# Mutating a nanobody against an archaeal ParE toxin

The nanobody covers a surface made of the target's N-terminal strand and neighbouring helices, where exposed backbone and hydrophobic side chains lie among charged ones. The target is an archaeal ParE, the toxin of the type II toxin-antitoxin system parDE.

Target sequence: MEIIFSNHSRKQLNGLDARIQQKIIFTLEKFKNNQPVDIIKLKNKDEEFRIRTGNYRIQLQKVKEGFLITKIGKRENFYLVLL

Starting nanobody: EVQLVESGGGLVQPGGSLRLSCAASGRTFSDLNLAWYRQAPGKGRELVAGISSSGITLYADSVKGRFTISRDNAKNTLYLQMNSLRPEDTAVYYCVAFRLPPSYYYVNGYSLISYWGQGTLVTVSS

Structure prediction before any mutation:
């Protein structure tokens, strides 16, 4: 299972504090290795998921090779915009 | 590519200590993020501790205060000092290296790349 970043999500990741980047990267490594993570499937979206880590949310879409990371941000940014 | 070889596992009594080592070969060690995972019998793998390429550390709640992760970039070696060992620490311990491509490559989208060692068995038993 691959974890792939879009250009947008990679830019969002790079814009975060280094400690938060490390937490997100380690959370995604856990997910890649079938470890328990706080993940939900989005009911109204085809194969879309959201990982929760602290105050941050990671948007994912299932793709052929694994998962595409489409958005990373604070929970406030996700709840103000229906995704 | 990166090859990882763990060592230092064995049998220890509760309350004892062990130090695990992981020797790396291949690409430049200093730009890798590193971690220790463990897998207990009948359980999935779990993250134990991590250390970034910049030296920032992260621990599972179950090992905080007992385990210390460290790295020696000159020797291409990752360490895990395990103190106050408990029977529930019994597992195969894996050295893991992972990275994202440098940000200047992100134009094309990028995979999280991971390398795994073969594991070393730690048994904590009376």
């Amino acid at each position: 299972m691959e974890i792939i970043f879009s250009n947008h999500s990679r830019k969002q990741l790079n814009g975060l504090d280094a400690r938060i980047q490390q937490k997100i990267i380690f959370t995604l490594e856990k997910f890649k290795n079938n470890q328990p993570v706080d993940i939900i499937k989005l009911k109204n979206k085809d194969e879309e998921f959201r990982i929760r880590t602290g105050n941050y949310r990671i948007q994912l879409q299932k793709v052929k090779e694994g998962f595409l990371i489409t958005k990373i941000g604070k929970r406030e940014n996700f709840y103000l915009v229906l995704l | 590519e990166v090859q990882l070889v763990e060592s230092g596992g064995g049998l220890v009594q509760p309350g004892g200590s062990l130090r695990l080592s992981c020797a790396a070969s291949g690409r430049t060690f200093s730009d890798l993020n590193l971690a220790w995972y463990r897998q207990a019998p009948g359980k999935g793998r779990e993250l134990v501790a991590g250390i970034s390429s910049s030296g920032i550390t992260l621990y599972a709640d179950s090992v905080k205060g007992r385990f210390t992760i460290s790295r020696d970039n000159a020797k291409n070696t990752l360490y895990l000092q395990m103190n106050s060992l408990r029977p529930e620490d019994t597992a195969v311990y894996y050295c893991v290296a992972f990275r994202l491509p440098p940000s200047y490559y992100y134009v094309n989208g990028y995979s999280l790349i991971s390398y795994w060692g073969q594991g070393t068995l730690v048994t904590v038993s009376s």

Numbering runs sequentially along each chain rather than following an antibody scheme. At the start, CDR3 pairs with the target's strand and reaches across a helix that CDR2 and the framework also touch. All structures and binding outcomes here are computed, so experiments might show something different.

## F98R

Phe98 in CDR3 rests against the target's helix at Ile25, Phe26 and Glu29. With arginine here, predicted binding is far weaker than that of the current lead, the starting design. No reliable pose emerges, plausibly because burying a charge against hydrophobic residues costs more than pairing with the glutamate could repay.

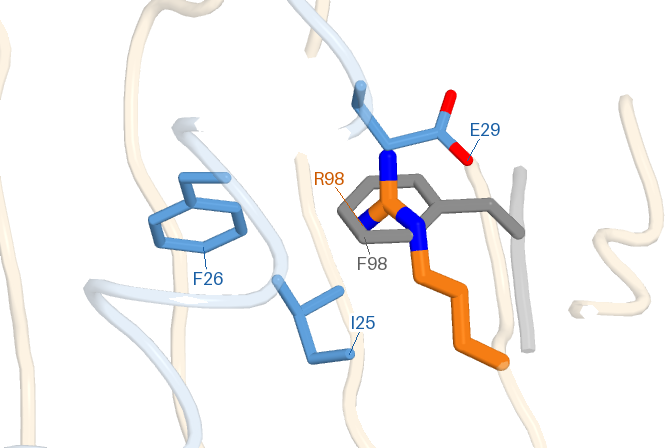
F98R beside the target's Ile25, Phe26 and Glu29, with the old side chain gray, the new one orange and target residues blue. Only one of the repeated predictions is pictured each time, with dashes for its possible hydrogen bonds; the text goes by what most predictions agree on, which may be fewer bonds.

## S114D

Ser114 in CDR3 hydrogen-bonds to the target's Glu29 and Lys32. The modelled interface of S114D is much worse than that of the current lead. Its placement is uncertain, but aspartate would probably repel the glutamate that serine bonds to.

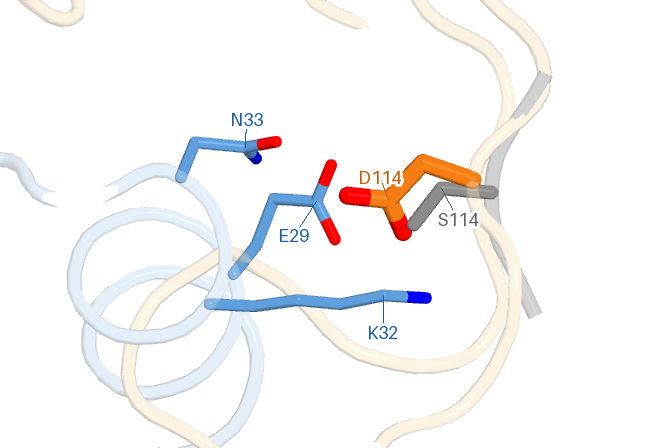
S114D laid onto the earlier pose, near the target's Glu29, Lys32 and Asn33.

## L100G and Y110F

In CDR3, Leu100 contacts the target's Phe5, Arg10 and Ile25, while Tyr110 pairs backbone to backbone with that same Phe5. This candidate is predicted to bind less avidly than the current lead. It has no dependable pose. Losing leucine's packing may be responsible, though the two mutations cannot be separated.

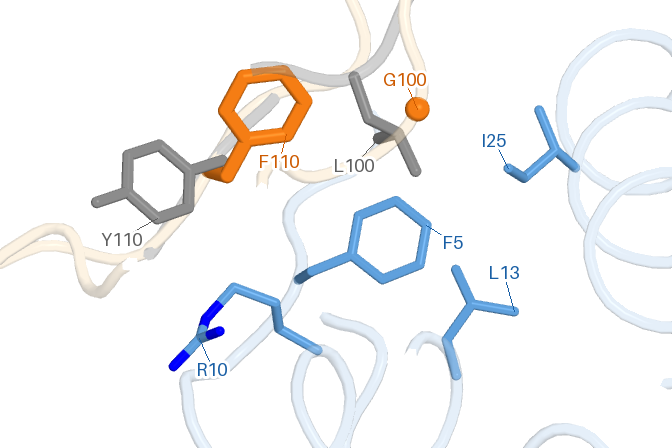
L100G and Y110F with the target's Phe5, Arg10, Leu13 and Ile25.

## L100P

Proline replaces the same leucine, which lies against the target's Phe5, Arg10 and Ile25. The current lead is expected to remain by far the better binder. The new contacts are unresolved, but proline removes a backbone NH and restricts the chain, which may distort CDR3.

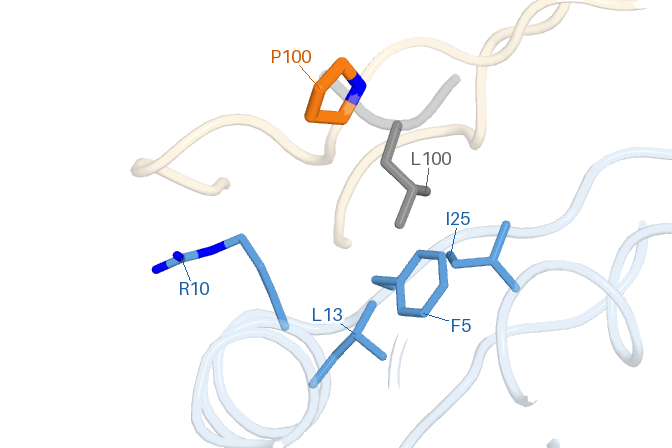
L100P with the target's Phe5, Arg10, Leu13 and Ile25.

## V96I

Val96, at the base of CDR3, only grazes the target's Glu29. Computed binding for V96I is on par with that of the current lead, which stays. Isoleucine makes the same marginal contact, so its extra carbon appears to add little.

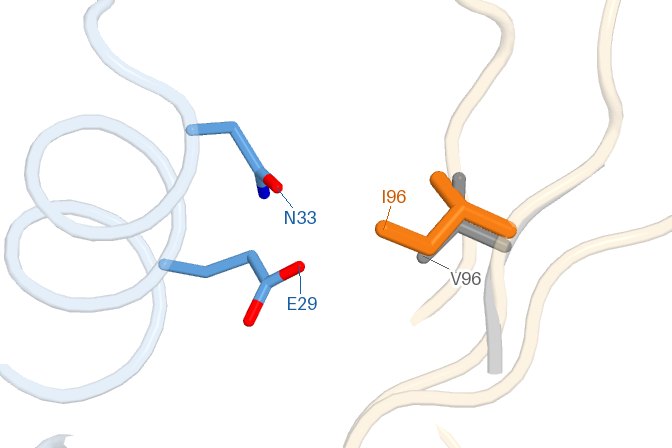
V96I near the target's Glu29 and Asn33.

## I51F

Ile51 in CDR2 makes slight contact with the target's Phe26. The predicted interface of I51F is about equal to that of the current lead, and the mutation is not kept. The contact remains slight, suggesting that the new ring finds no useful stacking.

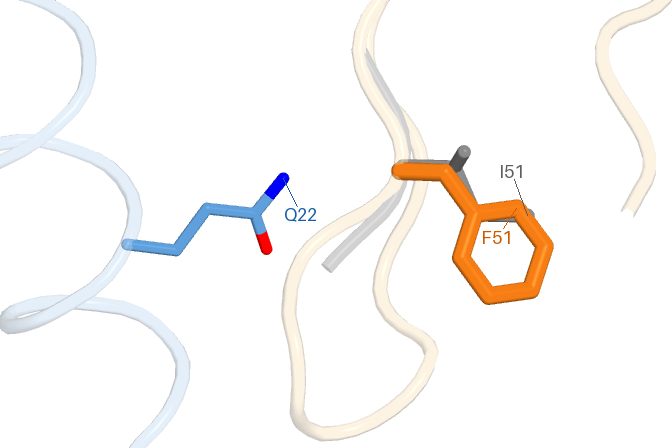
I51F near the target's Gln22.

## Y104R

Tyr104 in CDR3 has no persistent contact with the target. The Y104R candidate is predicted to bind more avidly than the current lead and replaces it.

Arginine has no lasting partner either, but the pose shifts. The binder's Leu58, Tyr105 and Tyr106 gain packing against the target's Gln22, Glu65 and Ile4, respectively. Its Ser52 and Ile56 stop packing against target Gln22, and its Leu100 leaves target Ile25. The benefit seems indirect, perhaps arising from loop shape.

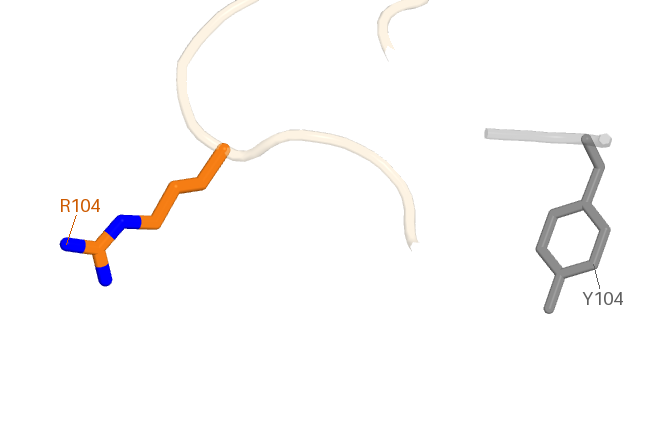
Y104R with the old binder laid onto the new pose and no target residue close enough to draw.

## Y110T

The binder's Tyr110 now lies against the target's Asn7 and Arg10, besides bonding to the backbone of target Phe5. If threonine takes its place, the current lead is expected to be much the better binder. The backbone bond survives, but the side-chain packing goes, and the binder's Tyr105 and Tyr106 also lose contacts. The ring may help support this arrangement of the loop.

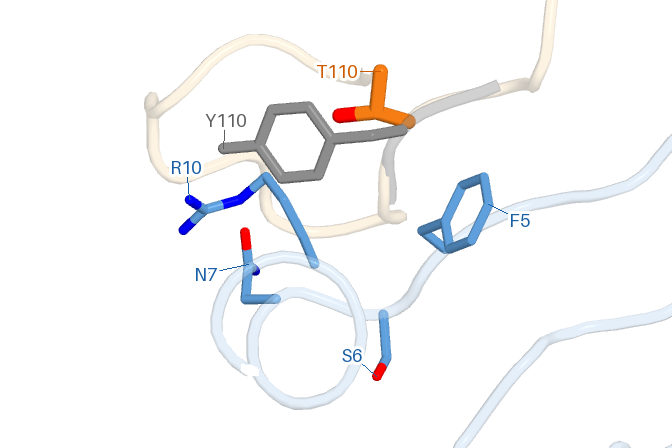
Y110T with the target's Phe5, Ser6, Asn7 and Arg10.

## S111K

Ser111 in CDR3 brushes the target's strand at Glu2, Ile3 and Ile4. Predicted binding for S111K matches that of the current lead, which is retained. Lysine meets target Glu2 and the pose shifts, adding helix contacts while the binder's Leu100 and Tyr105 lose packing. These changes may cancel out.

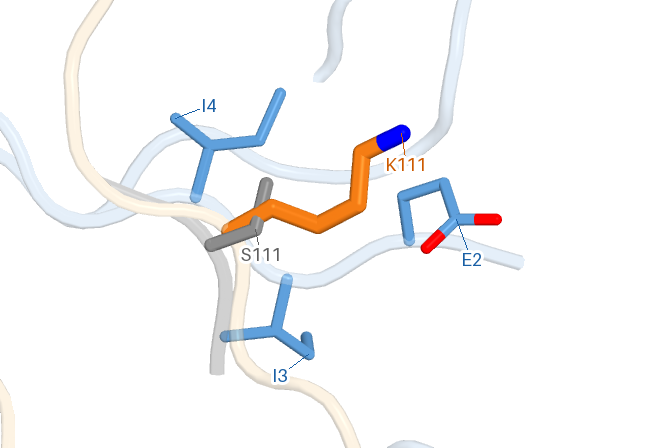
S111K beside the target's Glu2, Ile3 and Ile4.

## L100K

The binder's Leu100 now sits against the target's Phe5 and Arg10. The computed interface of L100K is far worse than that of the current lead. No trustworthy pose results, and a positive charge beside the target's arginine is a plausible cause.

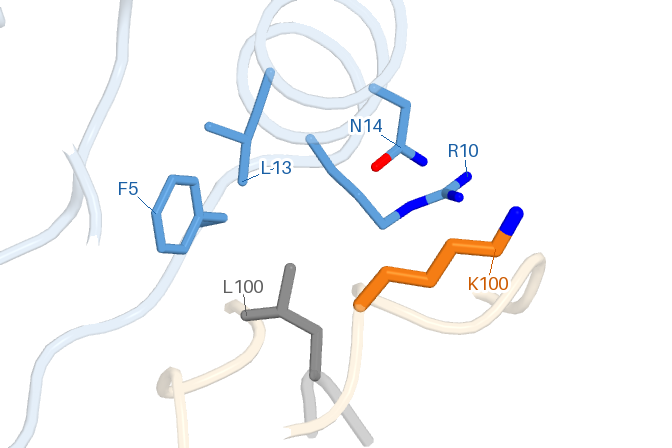
L100K laid onto the earlier pose, with the target's Phe5, Arg10, Leu13 and Asn14.

## S103I and Y110E

In CDR3, Ser103 skims the target's Ile4, and Tyr110 engages the target's Phe5, Asn7 and Arg10. This candidate is predicted to bind far less avidly than the current lead. The new Glu110 keeps the backbone bond and forms a salt bridge with target Arg10, which the new Ile103 hardly reaches. The charge pair apparently cannot offset packing lost here and at the binder's Leu58 and Tyr105, though either mutation could be responsible.

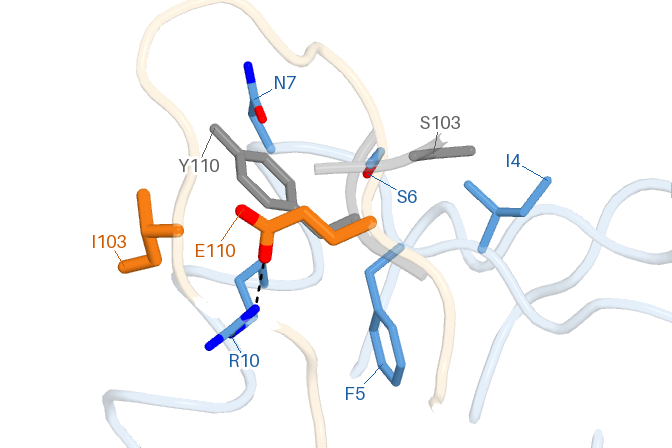
S103I and Y110E with the target's Ile4, Phe5, Asn7 and Arg10.

## Y105W and Y110S

Tyr105 in CDR3 contacts the target's Glu2, Ile4 and Glu65, while the binder's Tyr110 holds its place at target Phe5, Asn7 and Arg10. With both replaced, the current lead is expected to remain the better binder by a wide margin. The candidate cannot be placed reliably, so contacts offer no explanation.

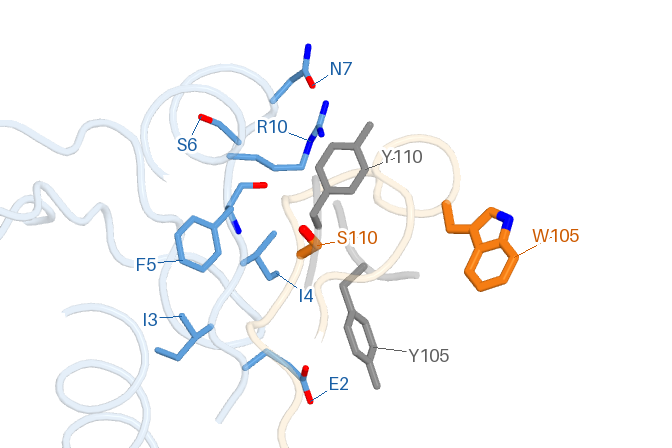
Y105W and Y110S laid onto the earlier pose, with the target's Glu2 through Asn7 and Arg10.

## S114Q

The binder's Ser114 still hydrogen-bonds to the target's Glu29. Modelled binding for S114Q is far weaker than that of the current lead. No clear pose forms. Since neutral glutamine fares badly as well as aspartate, limited room may matter here beyond charge.

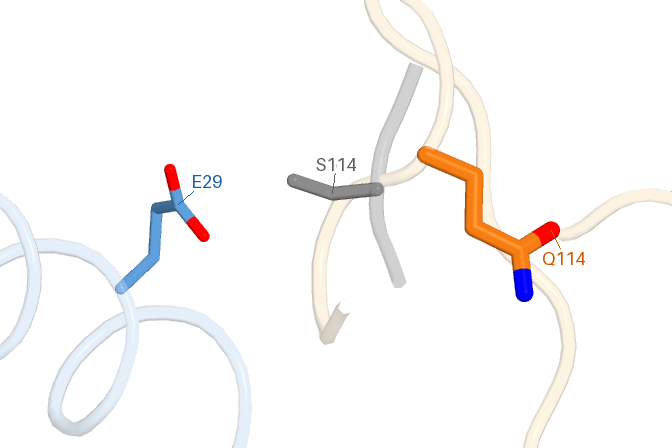
S114Q beside the target's Glu29.

## Y105G and Y110G

Glycine replaces both the binder's Tyr105, which touches target Glu2, Ile4 and Glu65, and its Tyr110, which meets target Phe5, Asn7 and Arg10. The predicted interface is about equal to that of the current lead, which keeps its tyrosines.

Gly105 loses contact, while Gly110 retains the backbone bond. In a shifted pose, the binder's Pro101 backbone bonds to target Arg10 and its Asn108 meets target Ile4. A more flexible loop may find compensating contacts, so neither ring appears indispensable.

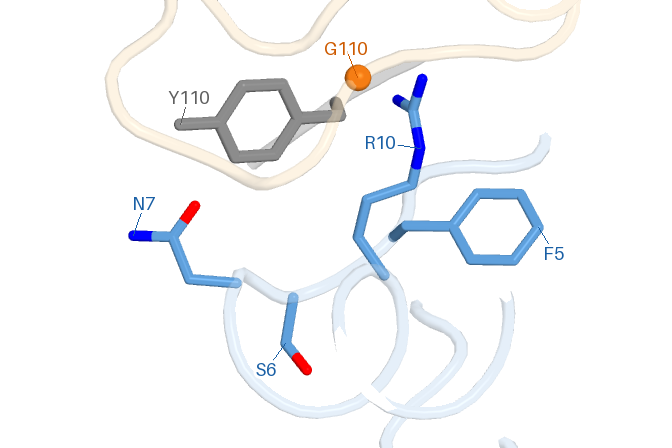
Y110G with the target's Phe5, Ser6, Asn7 and Arg10.

## N33V and S111E

Asn33 in CDR1 has no stable target contact, and Ser111 in CDR3 lightly touches the target's Glu2, Ile3 and Ile4. This candidate is predicted to bind more avidly than the current lead, and both mutations carry forward.

The new Val33 settles against target Gln22 and Phe26. The binder's Ile51 and Ile56 gain backbone hydrogen bonds to that glutamine, although its Leu100 and Tyr105 lose contacts. The new Glu111 touches target Glu2 despite their like charges. Better helix packing is a plausible source of the gain, but neither mutation is tested alone.

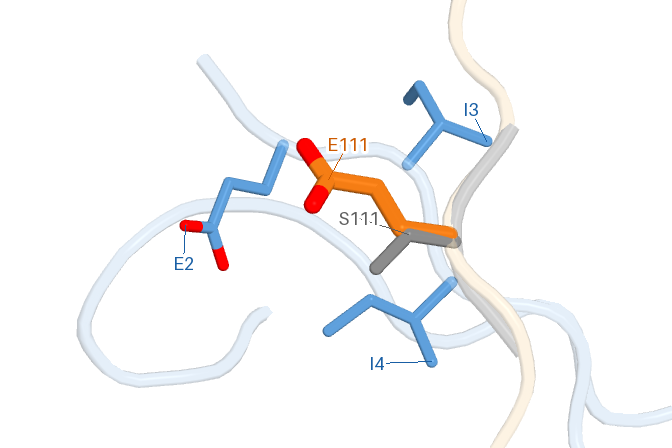
S111E beside the target's Glu2, Ile3 and Ile4.

## I56S and L58D

In CDR2, Ile56 covers the target's Ala18 and Arg19 and makes a backbone hydrogen bond to target Gln22, while Leu58 lies against target Lys23. If both mutations go ahead, the current lead is expected to be much the stronger binder. Serine keeps the bond and the arginine contact but loses the alanine, and aspartate forms no salt bridge with the lysine. Together, these short polar side chains probably cover the helix less well.

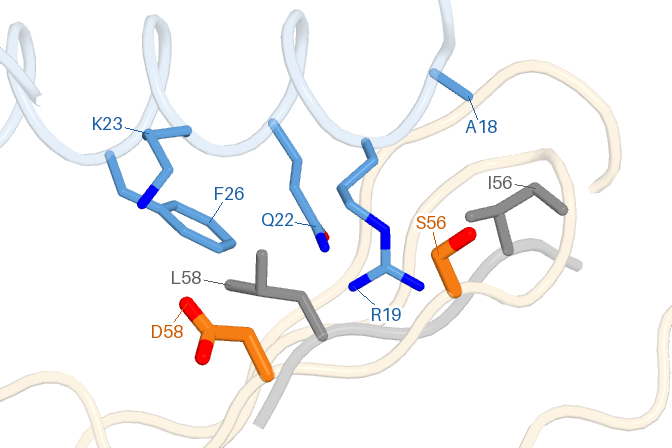
I56S and L58D with the target's Ala18, Arg19, Gln22 and Lys23.

## L100T

The binder's Leu100 now contacts the target's Gln21 and Ile25. Predicted binding for L100T is stronger than that of the current lead, so it is adopted.

Threonine rests against target Phe5 and hydrogen-bonds to target Arg10 through both backbone and side chain. The binder's Pro101 loses packing, but its Tyr105, Tyr106 and Asn108 regain contacts with the target's Glu65, Ile4 and Asn7, respectively. A compact side chain with a hydroxyl may offer what glycine, proline and lysine cannot, although those were tried on earlier leads.

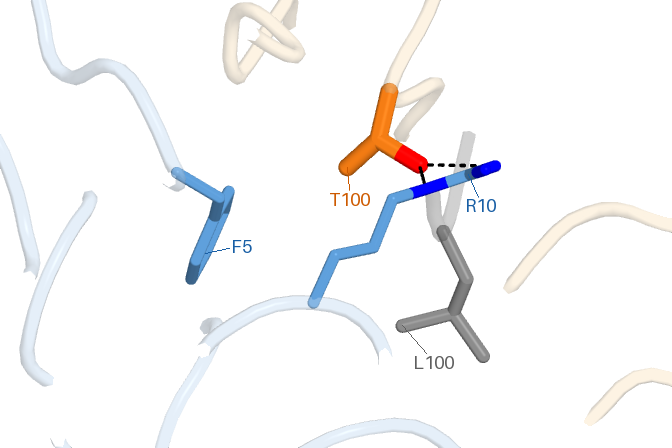
L100T with the target's Phe5 and Arg10, the old binder laid onto the new pose.

## V33A

Val33 in CDR1 now nestles against the target's Ile25 and Phe26. The V33A candidate is predicted to bind far less avidly than the current lead. Alanine makes no sustained contact, and the binder's Leu112 loses its packing against target Leu28. A methyl group seems too short to reach the hydrophobic patch, which supports a contribution from valine itself.

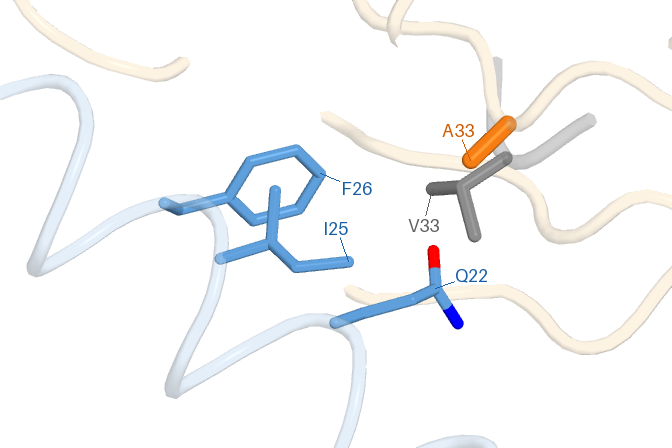
V33A with the target's Gln22, Ile25 and Phe26.

## The final design and what the target wants

The best design carries N33V, L100T, Y104R and S111E. It is predicted to bind far better than the starting nanobody, and its interface is modelled with confidence.

Final sequence: EVQLVESGGGLVQPGGSLRLSCAASGRTFSDLVLAWYRQAPGKGRELVAGISSSGITLYADSVKGRFTISRDNAKNTLYLQMNSLRPEDTAVYYCVAFRTPPSRYYVNGYELISYWGQGTLVTVSS

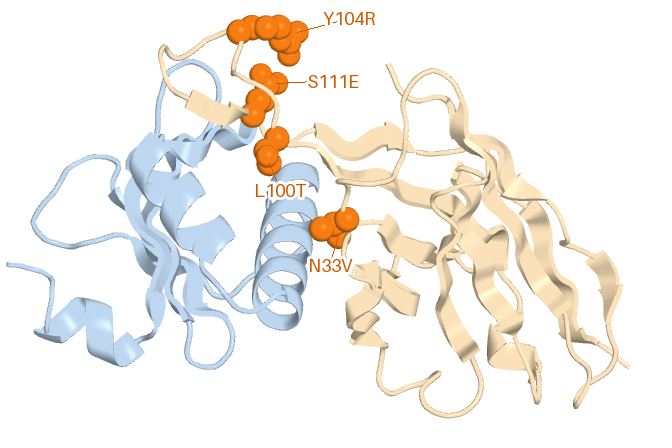
The final complex, with the target pale blue, the binder pale orange and side chains that differ from the start as orange spheres.

The predictions favor hydrophobic cover for the target's helix. The binder's Val33 and Phe98 meet target Ile25 and Phe26, while its Ile56 and Leu58 cover the stretch from target Ala18 to Lys23. Small hydroxyl-bearing residues suit the nearby charges, with the binder's Thr100 bonding to target Arg10 and its Ser114 to target Glu29.

Along the strand, they favor backbone pairing of the binder's Tyr110 and Leu112 with target Phe5 and Ile3. Tyrosine is the best-supported choice at binder position 110, although glycines at both 105 and 110 are tolerated. The binder's Arg104 appears to help indirectly, and its position 111 accepts either charge in the combinations tried.

In the binder, the predictions argue against arginine at 98, proline or lysine at 100, alanine at 33, threonine at 110, larger polar residues at 114, and short polar residues at 56 and 58 together.